Student: The target is a YwqK family antitoxin from a Marinimicrobia bacterium, with this sequence: MTVQKFVRENQYDGIIKVHYSDSQLKSMRKYSNGKKYGKHEGWWPNGNKRYTYYFKEDQSVGQHFQWHSNGQLFSLKNFKNGLESGEQKAWDQNGNLMYKYIYHDGRKYGIQGSVVCNGMNELAEQN

The starting design is an 84-residue minibinder: MKDEISIYPVNVITPDGKKKKLEVLIIVPPKHVKALEEFRKRIARLREPPSLESFLKALRKFAKKHGGSKVFVKLEGEPWYRLR

Predicted complex (target, then binder):
Amino acid sequence: MTVQKFVRENQYDGIIKVHYSDSQLKSMRKYSNGKKYGKHEGWWPNGNKRYTYYFKEDQSVGQHFQWHSNGQLFSLKNFKNGLESGEQKAWDQNGNLMYKYIYHDGRKYGIQGSVVCNGMNELAEQN
Amino acid sequence: MKDEISIYPVNVITPDGKKKKLEVLIIVPPKHVKALEEFRKRIARLREPPSLESFLKALRKFAKKHGGSKVFVKLEGEPWYRLR
Repeated sequence: MTVQKFVRENQYDGIIKVHYSDSQLKSMRKYSNGKKYGKHEGWWPNGNKRYTYYFKEDQSVGQHFQWHSNGQLFSLKNFKNGLESGEQKAWDQNGNLMYKYIYHDGRKYGIQGSVVCNGMNELAEQN
Repeated sequence: MKDEISIYPVNVITPDGKKKKLEVLIIVPPKHVKALEEFRKRIARLREPPSLESFLKALRKFAKKHGGSKVFVKLEGEPWYRLR
């Protein structure tokens, strides 16, 4: 039995908590009618936040956050109707921007592992 | 009413004397969530891991006392099965 299979087959409605050990919470996930819903959270073993995601009927929505184990933001992604939309960013453990790209009309634009200079870059990346 | 699912590991001593990890998946009605938390804390405070048999007995007793609870377990290296 897998948790995902159980949730789907039973149209589970509720909260699933997973623990590392000793009541230390690893993740808290919400489901409605067998689909991911609302705020999903995860933590590192040291108790620092690991991720915060938002879902509506299994689709990613809003801002999704991930953190390095030292507490520094690792990733900020924006989703609309399950798809990456708008600005997507990632940072290293020291808070330096590693990369940034923008999804517009389903196309990816930007420079990986770089700082955006003078606002607009003319470089474009397909896929 | 929305049942809560809690998944957590417990170290147990199998009949052959080896320490193994038992995964517990327990589904409880909301009114029993705090009781489950206290049960887990009591087990976590043990100085030594319980025997597999002792733990399964305690877990079955918990589920019987707290109506509407369902319990599944997975011993390291073996498939999941329903305990109650």

How does it sit?

Tutor: All structures and binding effects here come from computation, not experiment. The binder's first strand pairs with a target strand, its Ile5 and Ile7 making backbone hydrogen bonds to target Ile15, Lys17 and His19. Ile5 also nestles against the target's Phe6, Tyr12 and Ile16, and Ile7 against Val18. Binder Lys2 and Glu4 form salt bridges with target Asp13 and Lys17, while the binder's first helix reaches His19 and Asp22.

Student: Each trial changes the binder, starting from the current lead, the best design so far. Could asparagine in place of Asp3, with aspartate in place of Pro9, cost it some grip?

Tutor: No, the predicted grip stays about as before, and the starting design remains the lead. Loop position 3 keeps its backbone hydrogen bond to target Tyr12. Asp9 gives up proline's packing on target Tyr20 and only grazes Ser21, apparently at little cost.

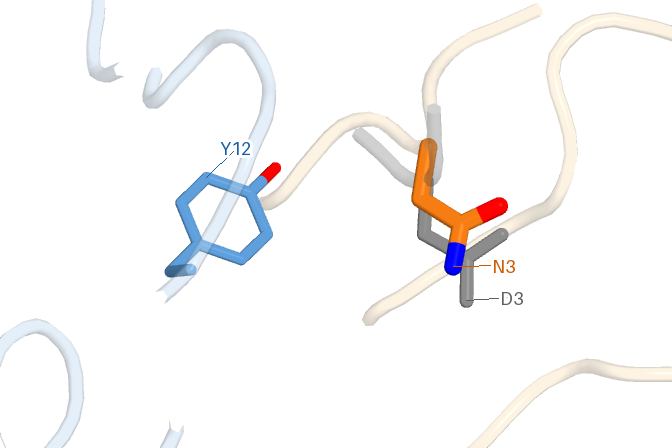
Asparagine in place of Asp3 near target Tyr12, with the old side chain gray, the new one orange and target residues blue. Here and below, any dashes link polar atoms that lie close in one sampled model; the text follows the consensus of the predictions, so the two can differ.

Student: How do valine in place of Ile27 and aspartate in place of Ala44 affect recognition?

Tutor: Predicted recognition suffers. The shorter Val27, on the second strand, hardly reaches target Phe6, and Lys2 loses its salt bridge. Asp44, on the helix, gains a hydrogen bond to target Ser23 but puts negative charge beside Asp22. Either swap could be responsible.

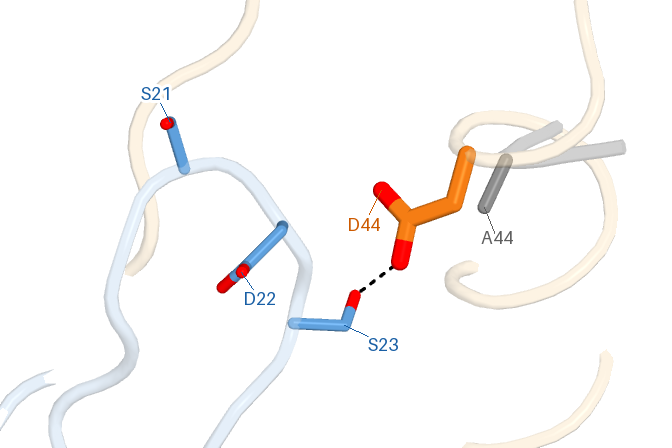
Aspartate in place of Ala44, with target Ser21, Asp22 and Ser23.

Student: Tell me whether leucine in place of Asp3, with glycine in place of Leu25, affects binding.

Tutor: It seems to: modelled binding weakens. Leu3 adds packing on target Tyr12 and a backbone bond to Asp13, but Lys2's salt bridge goes. Gly25 loses leucine's faint contact with target Met1 and Val3, and glycine may also destabilize the second strand.

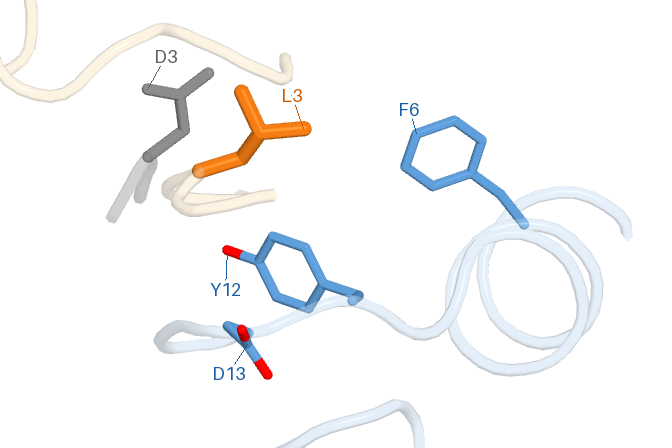
Leucine in place of Asp3, with target Phe6, Tyr12 and Asp13.

Student: Would valine in place of Pro9 and arginine in place of Ala44 raise or lower binding?

Tutor: Lower it sharply, by prediction. The original residues rest against the target's loop from Tyr20 to Asp22. The variant cannot be placed reliably, so there are no new contacts to explain the drop.

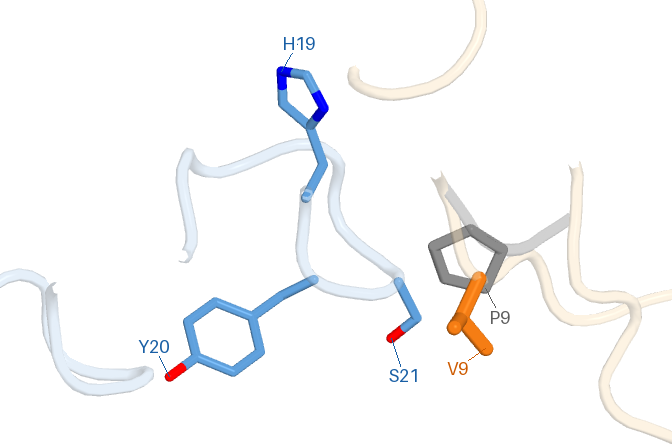
Valine in place of Pro9, with target His19, Tyr20 and Ser21.

Student: Are threonine in place of Glu4 and alanine in place of Phe72 likely to hurt the interaction?

Tutor: Yes, they are predicted to. Thr4 still touches target Lys17 but is uncharged, so the salt bridge vanishes, and Ile5 loses its bond to Tyr12. Position 72 has no lasting target contact either way, though removing its ring might loosen the binder's fold.

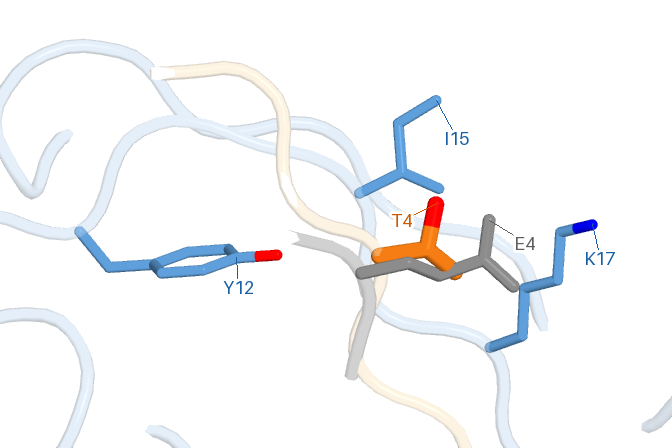
Threonine in place of Glu4, with target Tyr12, Ile15 and Lys17.

Student: Evaluate threonine in place of Ile5 together with glutamate in place of Ala44.

Tutor: The pair is expected to underperform the current lead. Thr5 adds a hydrogen bond to target Tyr12 but loses Phe6, while Glu44 bonds to Ser23 yet sits beside acidic Asp22. The new bonds may not repay lost nonpolar packing or charge repulsion.

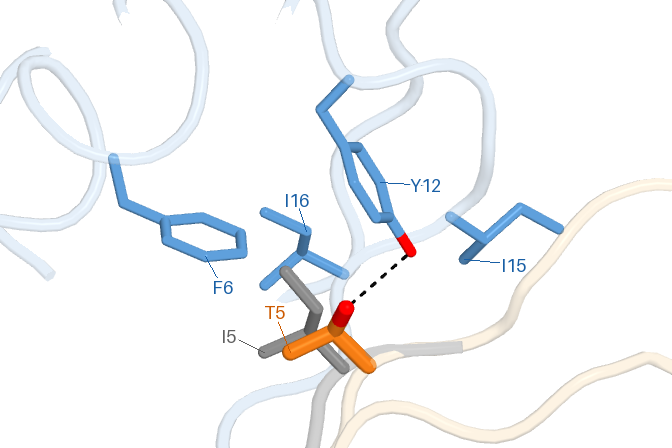
Threonine in place of Ile5, with target Phe6, Tyr12, Ile15 and Ile16.

Student: Could valine in place of Ile5 and methionine in place of Ile7 cost some grip?

Tutor: Yes, the computed grip loosens greatly. Val5 keeps its packing partners but loses the backbone bond to target Tyr12, and Met7 leaves Val18 for Val3. Both are still hydrophobic, which suggests shape matters too.

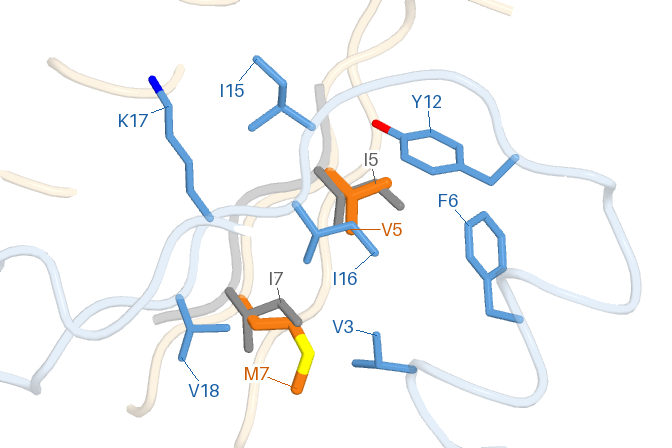
Valine in place of Ile5 and methionine in place of Ile7, with target Val3, Phe6, Tyr12, Ile16 and Val18.

Student: Help me understand what aspartate in place of Ile5 and phenylalanine in place of Ile27 do to recognition.

Tutor: Predicted recognition suffers badly. Asp5 hydrogen-bonds to target Tyr12 but abandons Phe6 and Ile16, and Phe27 also trades Phe6 for Tyr12. The strands still pair, but a charge in this oily patch is probably costly.

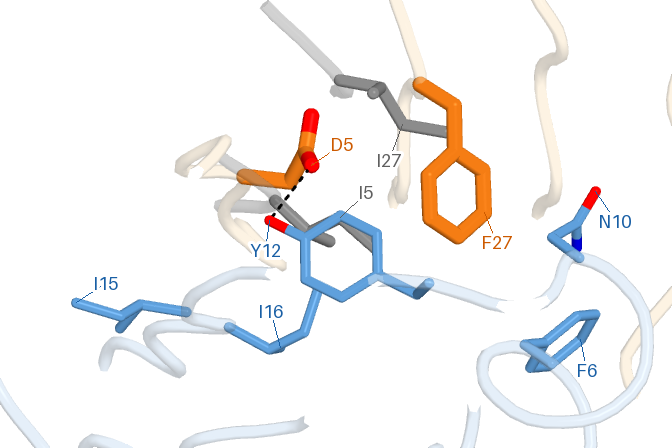
Aspartate in place of Ile5 and phenylalanine in place of Ile27, with target Phe6, Tyr12 and Ile16.

Student: Tell me whether glutamate in place of both Lys2 and Ile7 affects binding.

Tutor: Modelled binding weakens drastically. Glu2 faces target Asp13 with a like charge, ending the salt bridge. Glu7 keeps the backbone bonds but no longer covers Val18. Both losses plausibly contribute.

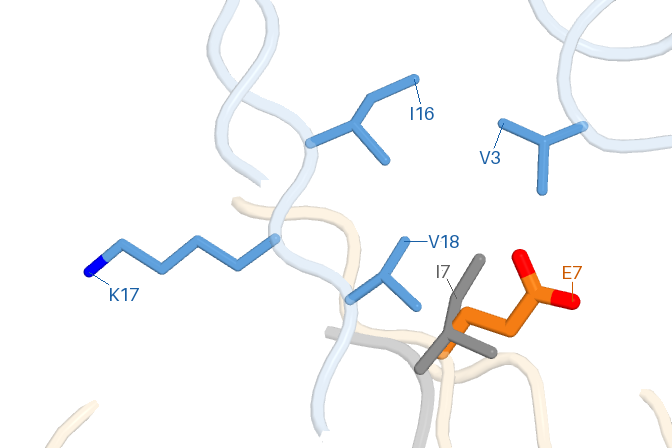
Glutamate in place of Ile7, with target Val3, Ile16, Lys17 and Val18.

Student: Would glutamate in place of Ile5 and phenylalanine in place of Leu25 raise or lower binding?

Tutor: Lower it steeply, in the prediction, and no dependable arrangement emerges. Glutamate would bring charge to the nonpolar patch Ile5 covers, though the bulkier ring at 25, where leucine only brushes the target, may share the blame.

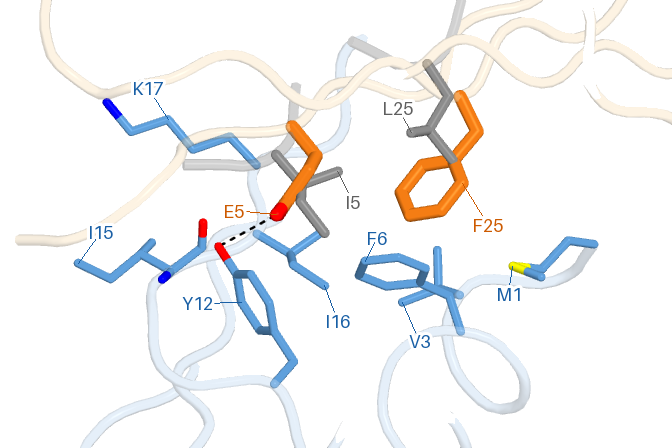
Glutamate in place of Ile5 and phenylalanine in place of Leu25, with target Met1, Val3, Phe6, Tyr12 and Ile16.

Student: Are phenylalanine in place of Ile5 and alanine in place of Ser6 likely to hurt?

Tutor: Yes, the predicted harm is severe, and the binder's position becomes uncertain. Ser6 only skims target Lys17 and His19, so I suspect the ring fits poorly in Ile5's space, though neither swap is isolated.

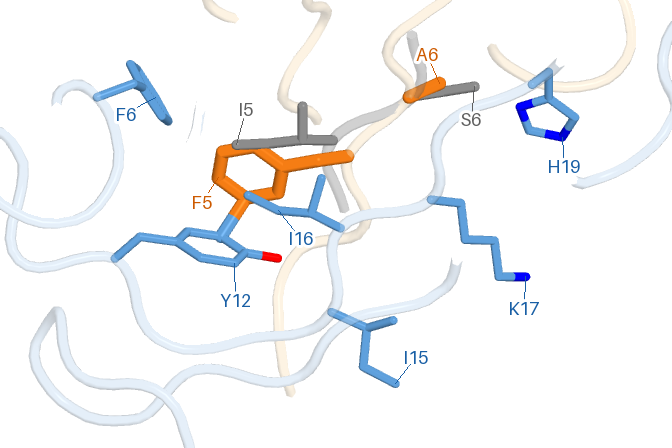
Phenylalanine in place of Ile5 and alanine in place of Ser6, with target Phe6, Tyr12, Ile16, Lys17 and His19.

Student: Evaluate leucine in place of Ile7 with tyrosine in place of Lys41.

Tutor: This is expected to trail the current lead. Leu7 keeps the backbone bonds and the contact with target Val18, and Tyr41, like lysine, just grazes Ser23. The contacts don't explain the decline.

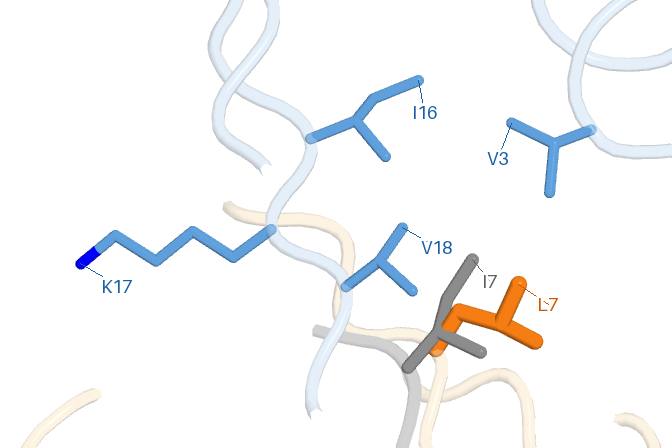
Leucine in place of Ile7, with target Val3, Ile16, Lys17 and Val18.

Student: Could asparagine in place of Ser6 and arginine in place of Lys41 cost some grip?

Tutor: No, the predicted grip tightens, and this becomes the current lead. Asn6's longer amide side chain hydrogen-bonds to target His19, which serine scarcely reaches. Arg41 holds no lasting contact, so Asn6 is the likelier cause, though the swaps come together.

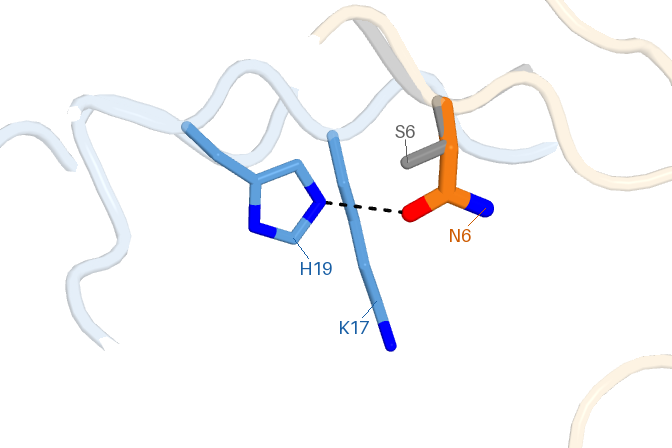
Asparagine in place of Ser6, with target Lys17 and His19.

Student: What do proline in place of Asp3 and methionine in place of Arg40 do to recognition?

Tutor: Predicted recognition looks essentially the same, so neither is kept. Pro3 retains the backbone bond to target Tyr12. Met40 forfeits arginine's hydrogen bonds to His19 and the backbone of Ser21 and Asp22. Perhaps in compensation, binder Tyr8 bonds to His19 and touches Ser23, while Asn6 leans on Lys17.

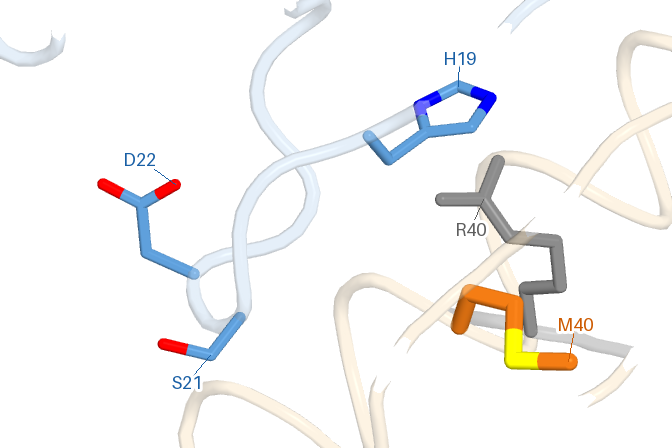
Methionine in place of Arg40, with target His19, Ser21 and Asp22.

Student: Tell me whether tryptophan in place of Ile5, with threonine in place of Ile7, affects binding.

Tutor: Computed binding falls a long way, with no trustworthy placement. Tryptophan may be too bulky against target Phe6, Tyr12 and Ile16, and threonine offers less nonpolar surface to Val18.

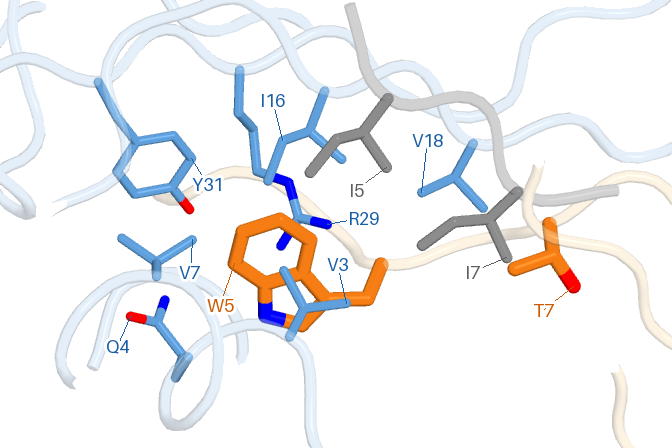
Tryptophan in place of Ile5 and threonine in place of Ile7, laid onto the earlier design's pose, with target Val3, Ile16 and Val18.

Student: Would isoleucine in place of Val28 and methionine in place of Arg40 raise or lower binding?

Tutor: Raise it, by prediction, making this the current lead. Met40 again only brushes target Ser23, while binder Tyr8 bonds to His19 and Asn6 meets Lys17. Position 28 has no steady target contact before or after. Since Met40 brings no gain alongside Pro3, either Ile28 helps indirectly or Pro3 masks a benefit.

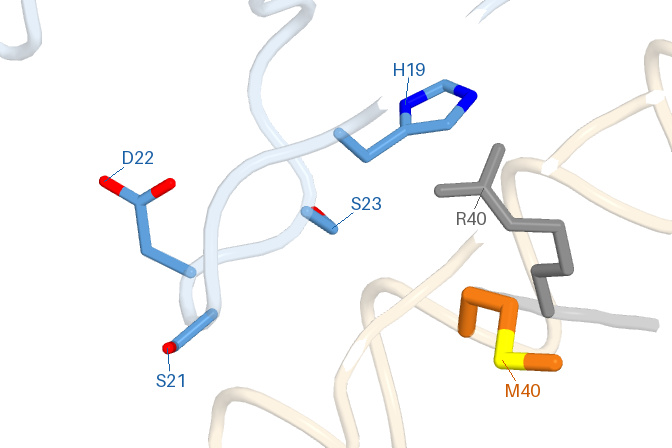
Methionine in place of Arg40, with target His19, Ser21, Asp22 and Ser23.

Student: Are histidine in place of Arg41 and methionine in place of Phe72 likely to hurt?

Tutor: No, the modelled interaction stays much the same, and the lead stands. His41 hydrogen-bonds to target Ser23, which arginine hardly touches. Met72 rests on target Met1, as phenylalanine does in the current lead.

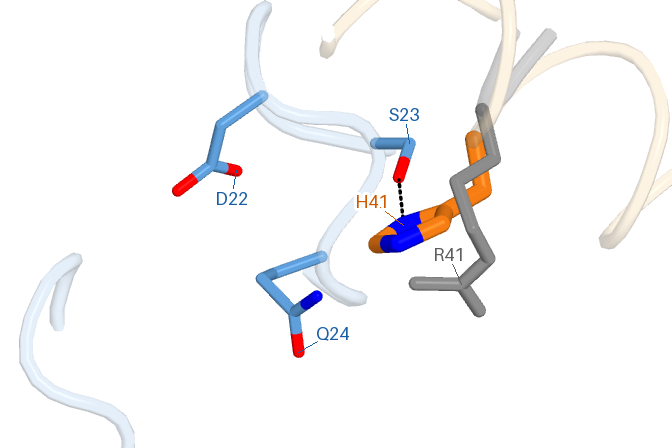
Histidine in place of Arg41, with target Asp22, Ser23 and Gln24.

Student: Which design is best overall?

Tutor: The one carrying Asn6, Ile28, Met40 and Arg41. It is predicted to bind far better than the start, with a confidently modelled interface. Its sequence is: MKDEINIYPVNVITPDGKKKKLEVLIIIPPKHVKALEEFMRRIARLREPPSLESFLKALRKFAKKHGGSKVFVKLEGEPWYRLR

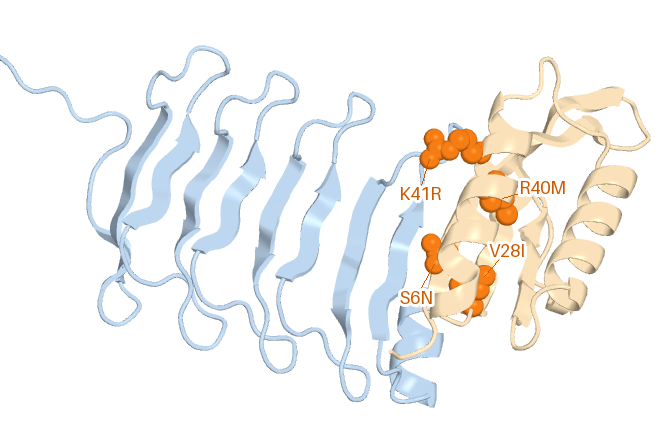
The final complex, with the target pale blue, the binder pale orange and side chains that differ from the start as orange spheres.

Student: What does this target want from a binder?

Tutor: The predictions favor a paired strand with isoleucine at binder positions 5 and 7, covering target Phe6, Tyr12, Ile16 and Val18. Every variant replacing either fares worse, whether charged, polar, aromatic or subtly reshaped, though each carries two swaps. They also favor hydrogen-bonding side chains, Asn6 and Tyr8, at target His19, an acidic position 4 facing Lys17, and a basic position 2 near Asp13. Positions 3, 40 and 41 look more forgiving. Keeping Ala44 small and uncharged appears safest, as does avoiding glycine at 25 or a shorter side chain at 27.